Client: What is the target?

Consultant: A Burkholderiales protein annotated as a phosphatidylserine/phosphatidylglycerophosphate/cardiolipin synthase, possibly just one domain of it. The site combines hydrophobic strand residues with a largely polar loop.

Client: Here is the target sequence: MSIYVIDGVRINAANDRVTHVRWGQVNPRNNQWANPAGPGIDEVIRAVDAIQGGDEVWTVFPVQGQTVLGPQVTVVVYPGGLEGIETADAANHPGRTMLDLPRI

And the starting design, a 78-residue minibinder: ESAVERAKRYLRENEEIVRKLIEAGKLDALLFHFRNAVNGDGGFFLSDDDDDDEDFAERALEEFERLLEEFKEKLRRR

Consultant: The binder approaches mainly through its second helix and the following loop. Every structure and binding outcome we discuss is computed, not measured.

Client: Binder F32, in helix 2, rests against target I3, V26, P28, W58 and L69, while N39 grazes target N31. Does F32Y/N39L make a weaker or stronger partner?

Consultant: Much weaker, the model suggests, with no reliable placement on the target. Tyrosine's hydroxyl may suit that greasy patch poorly, though N39L could also be responsible.

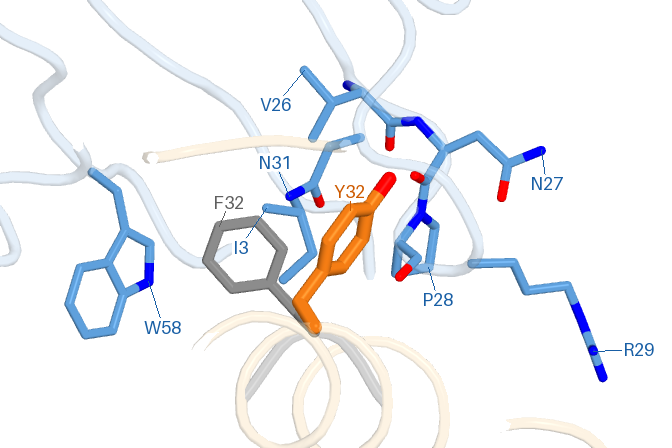
F32Y overlaid on the earlier design's pose near target I3, V26, P28 and W58, with the old side chain gray, the new one orange and target residues blue. These views use one predicted model apiece and draw its polar contacts as dashes; some don't hold up in repeat predictions, and the text doesn't count them.

Client: In the binder's loop, G43 skims target Q66 and T67, and S47 hydrogen-bonds to target Q32. Could G43N/S47T boost affinity?

Consultant: Yes, it is predicted to, and this becomes the working design. N43 lies against Q66 and hydrogen-bonds to the T67 backbone, while T47 makes no lasting contact. The new bond plausibly helps, but the substitutions are not separated.

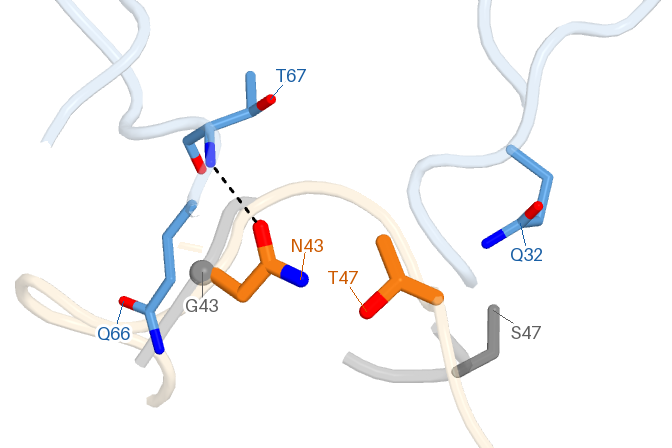
G43N/S47T beside target Q32, Q66 and T67.

Client: What is the verdict on D28N/F45M? D28, in helix 2, touches target P28, and loop residue F45 sits against target N31, W33 and T67.

Consultant: Unfavorable: far weaker predicted binding. N28 still touches P28, but M45 only brushes target N30, N31 and Q32. Binder K26 and L46 gain contacts, while L31 loses target R29 and N43 loses its hold. Without the ring at 45, the loop may settle differently.

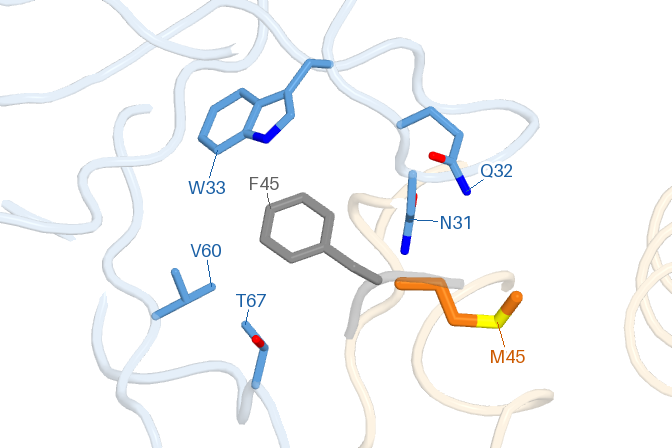
F45M near target N31, W33 and T67.

Client: R35, in helix 2, lies along target R29 and N30 and hydrogen-bonds to the R29 backbone; D28 meets target P28. Is D28W/R35D weaker or stronger?

Consultant: Far weaker, it appears from the model, which cannot settle on a complex. Tryptophan may crowd P28, and aspartate offers neither arginine's reach nor its hydrogen-bond donors.

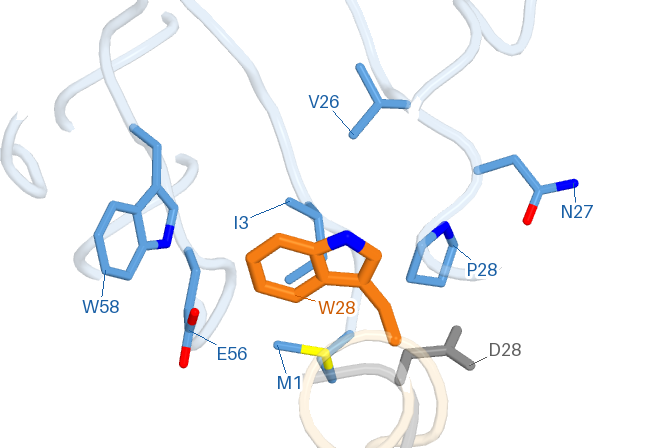
D28W superimposed on the earlier design's pose, near target M1, P28 and W58.

Client: L61, in helix 3, also leans on target R29, as R35 does. Could R35A/L61F improve binding?

Consultant: No, predicted binding falls sharply, and the binder's position is uncertain. Alanine removes most of one side chain flanking R29, and a rigid ring may fit badly in place of the other.

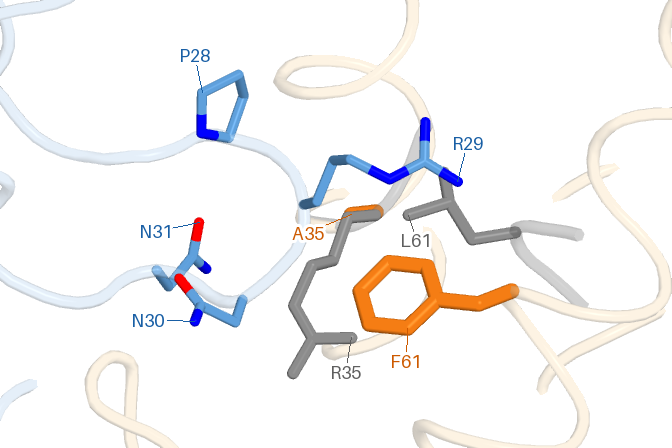
R35A/L61F around target R29 and N30.

Client: How about A24E/D28E/R35Y? A24, in helix 1, has no regular contact, D28 touches target P28, and R35 meets target R29 and N30.

Consultant: Unfavorable: much weaker computed binding, without a trustworthy complex. No contacts are available to explain it, so I cannot single out a substitution.

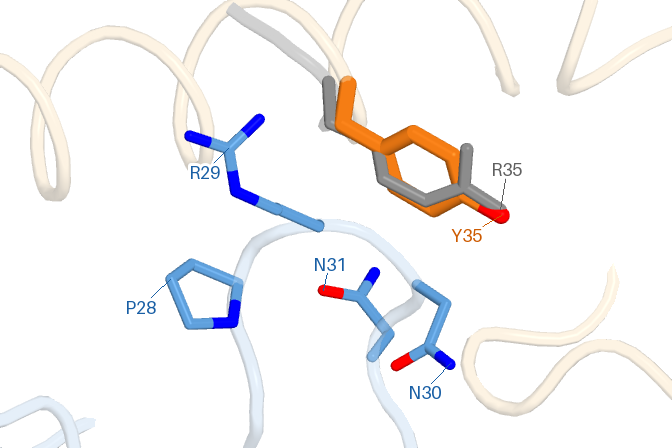
R35Y near target R29, N30 and N31.

Client: R35V/N43D/E65N changes R35 beside target R29, N43 at target Q66 and T67, and E65, which forms a salt bridge from helix 3 to R29. Weaker or stronger?

Consultant: Far weaker, by prediction, with no dependable pose. Neutral asparagine cannot keep the salt bridge, and valine is short and a poor helix former. N43D may contribute too.

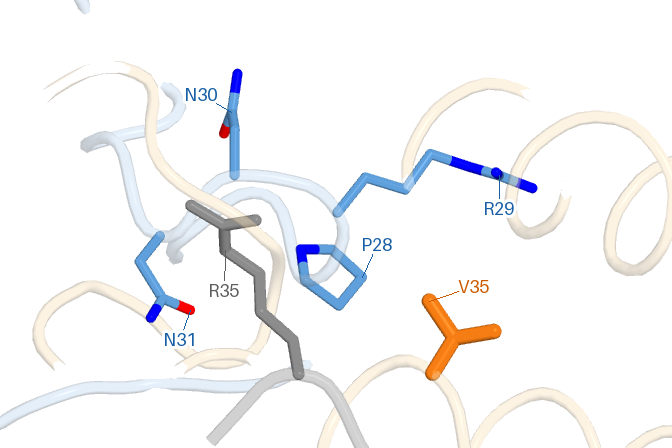
R35V laid over the earlier design's pose beside target R29 and N30.

Client: Loop residue F44 nestles among target V5, N31, V60, T67 and L69, pairing backbones with T67. F45 reaches target W33, and R35 target R29. Could R35Y/F44I/F45E raise affinity?

Consultant: No, it is expected to lower it greatly, and no convincing complex emerges. Removing both loop rings probably sacrifices hydrophobic packing, while glutamate brings charge to a spot phenylalanine had filled.

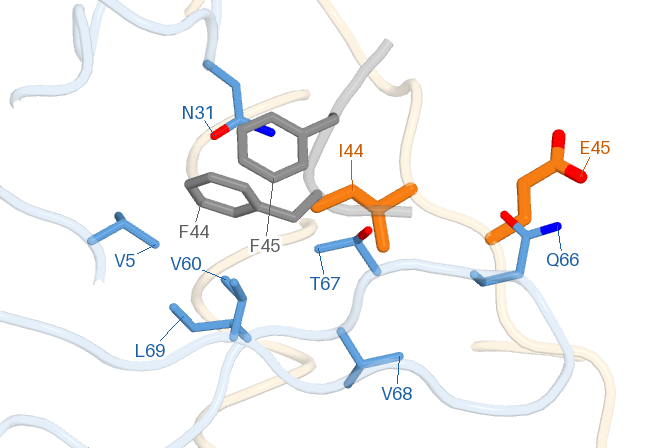
F44I/F45E among target V5, N31, V60, T67 and L69.

Client: And the verdict on D41Q/F45Y? Loop residue D41 grazes target Q66 and V68, and F45 contacts target N31, W33 and T67.

Consultant: Unfavorable: weaker predicted binding, though not drastically so. Y45 keeps the same neighbors, and Q41 brushes only V68. The contacts hardly explain the decline; the hydroxyl or the lost charge might matter.

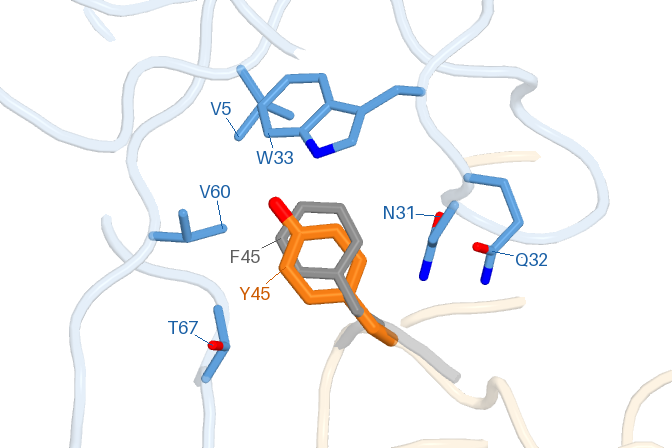
F45Y beside target N31, W33 and T67.

Client: F32 covers target I3, V26, P28 and W58, while loop residue L46 barely reaches target N30 and Q32. Is F32H/L46Q a weaker or stronger partner?

Consultant: Much weaker, it appears: the prediction leaves its placement unresolved. As with tyrosine, a more polar ring at 32 may be costly against that hydrophobic surface, but neither change there comes alone.

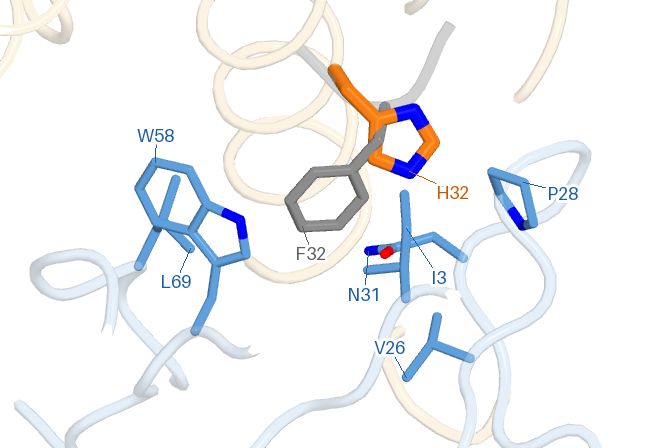
F32H facing target I3, V26, P28 and W58.

Client: Could R35F/F45I strengthen binding? R35 has its hydrogen bond to target R29, and F45 its packing against target W33 and neighbors.

Consultant: No, modelled binding drops steeply, with no credible pose. Branched isoleucine may not reproduce the flat contact at 45, and phenylalanine gives up all polar character at 35.

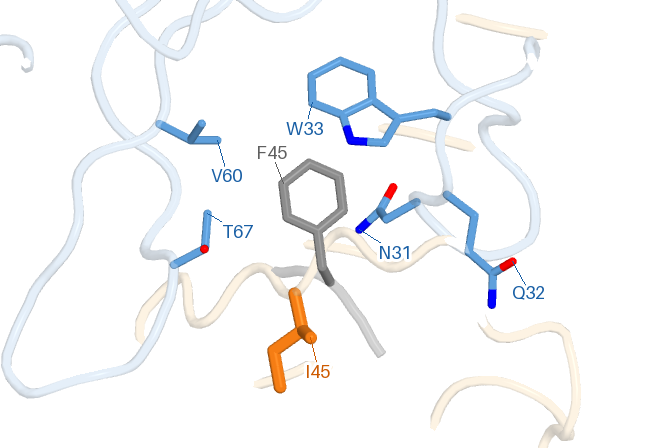
F45I near target N31, W33 and T67.

Client: What is the verdict on R35Y/L61M? Both original residues touch target R29, and R35 also touches target N30.

Consultant: Favorable: stronger predicted binding, making this the working design. Y35 loses the backbone hydrogen bond but spreads across R29, N30 and N31. M61 stays against R29, and binder E65 now packs there too. A broad ring and a flexible methionine may cradle that arginine well. The earlier losses with R35Y could reflect its companions, or tyrosine may need M61.

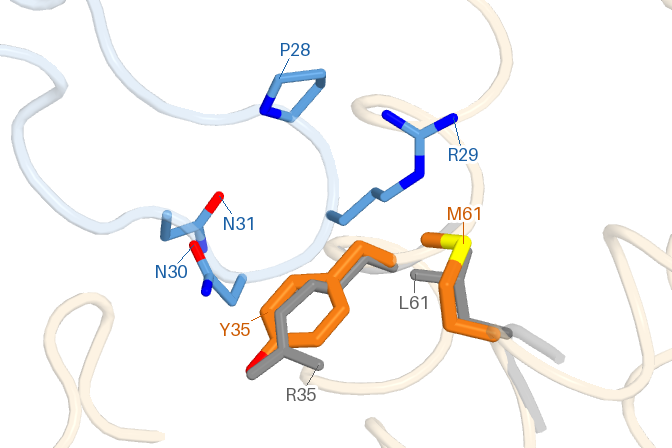
R35Y/L61M around target R29, N30 and N31.

Client: N36, in helix 2, hydrogen-bonds to target N31 and touches target L69. N43 holds target Q66 and T67, and loop residue D50 has no steady partner. Is N36Q/N43E/D50P weaker or stronger?

Consultant: Far weaker, the calculation suggests. E43 keeps the T67 bond, and F45 and L46 gain contacts, but Q36 and the F44 backbone both lose their hydrogen bonds to N31. Glutamine may be too long there, or proline may distort the loop.

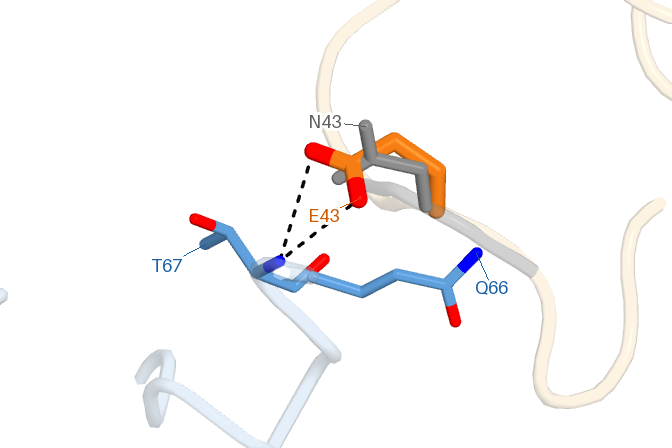
N43E beside target Q66 and T67.

Client: Could D28E/N43V boost affinity, given that D28 touches target P28 and N43 bonds to the target's T67 backbone?

Consultant: No, a large reduction is predicted. E28 also reaches target M1, and binder H33, G42 and F44 add contacts, but V43 only skims Q66 and T67. Valine's side chain cannot hydrogen-bond, a plausible cost, though D28E may share the blame.

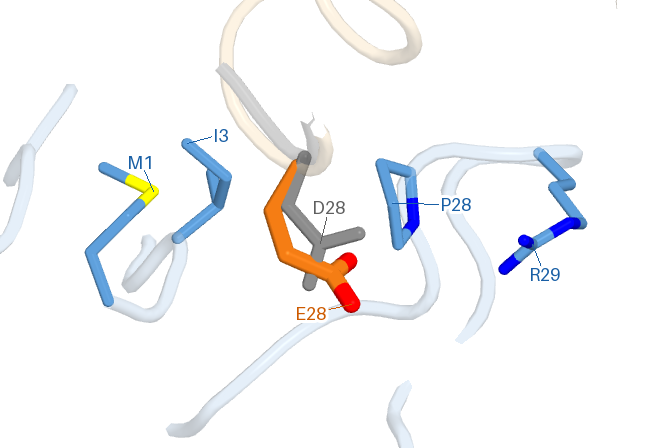
D28E near target M1, I3 and P28.

Client: How does N39K/N43E/L46Q fare? N39 grazes target N31, N43 holds target Q66 and T67, and L46 rests on target Q32.

Consultant: Favorably: computed binding is stronger, and it becomes the working design. K39 still only grazes N31. E43 leaves Q66 but packs against T67 and keeps the backbone bond. Q46 contacts target N30 and hydrogen-bonds to Q32, while F44 shifts its packing from T67 to target V68. Glutamine plausibly suits that polar loop better than leucine. Both N43E and L46Q also appear in weaker candidates, so their company matters.

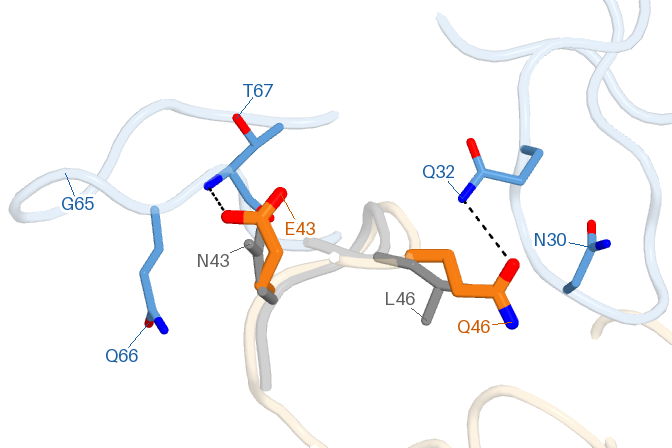
N43E/L46Q with target N30, Q32, Q66 and T67.

Client: With D28 against target P28 and E43 bonded to target T67, does D28L/E43H make a weaker or stronger partner?

Consultant: Much weaker, according to the model. L28 adds target M1, but H43 merely brushes Q66 and T67. F44 regains T67 while losing target V5, V68 and its backbone bond to N31. F32 and H33 gain contacts, yet these apparently cannot offset a loosened loop.

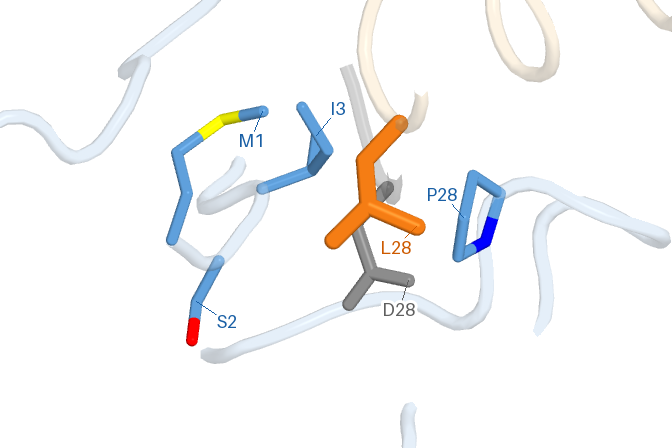
D28L near target M1, I3 and P28.

Client: Which design is best overall?

Consultant: The one carrying R35Y/N39K/G43E/L46Q/S47T/L61M. It is predicted to bind far better than the start, with a confidently modelled interface.

Its sequence is: ESAVERAKRYLRENEEIVRKLIEAGKLDALLFHFYNAVKGDGEFFQTDDDDDDEDFAERAMEEFERLLEEFKEKLRRR

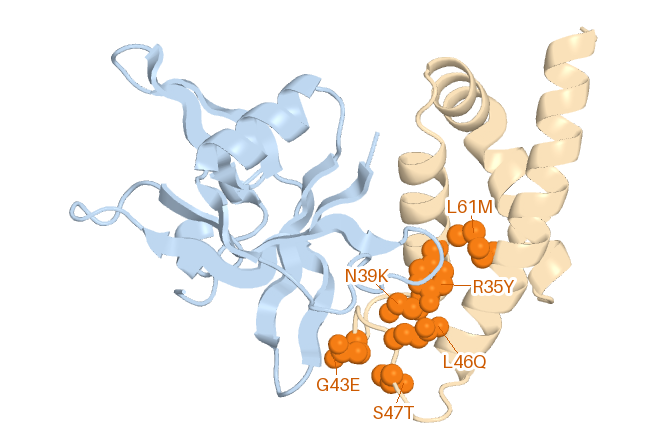
The final complex, with the target pale blue, the binder pale orange and side chains that differ from the start as orange spheres.

Client: So what does this target want from a binder?

Consultant: The predictions favor phenylalanines on its hydrophobic surfaces: binder F32 over target I3, V26, P28 and W58, F44 among V5, V60, V68 and L69, and F45 against W33 and T67. Around target R29, they favor Y35 together with M61, plus the salt bridge from E65.

They also favor specific hydrogen bonds: binder N36 and the F44 backbone to target N31, Q46 to target Q32, and asparagine or glutamate at 43 to the target's T67 backbone.

They argue against polar rings at 32, replacing F44 or F45, short side chains at 35, lengthening N36, and valine or histidine at 43. Every candidate altering D28 also scores poorly, even with added contacts. Since substitutions always come in groups, these preferences are inferences, best supported where several candidates agree.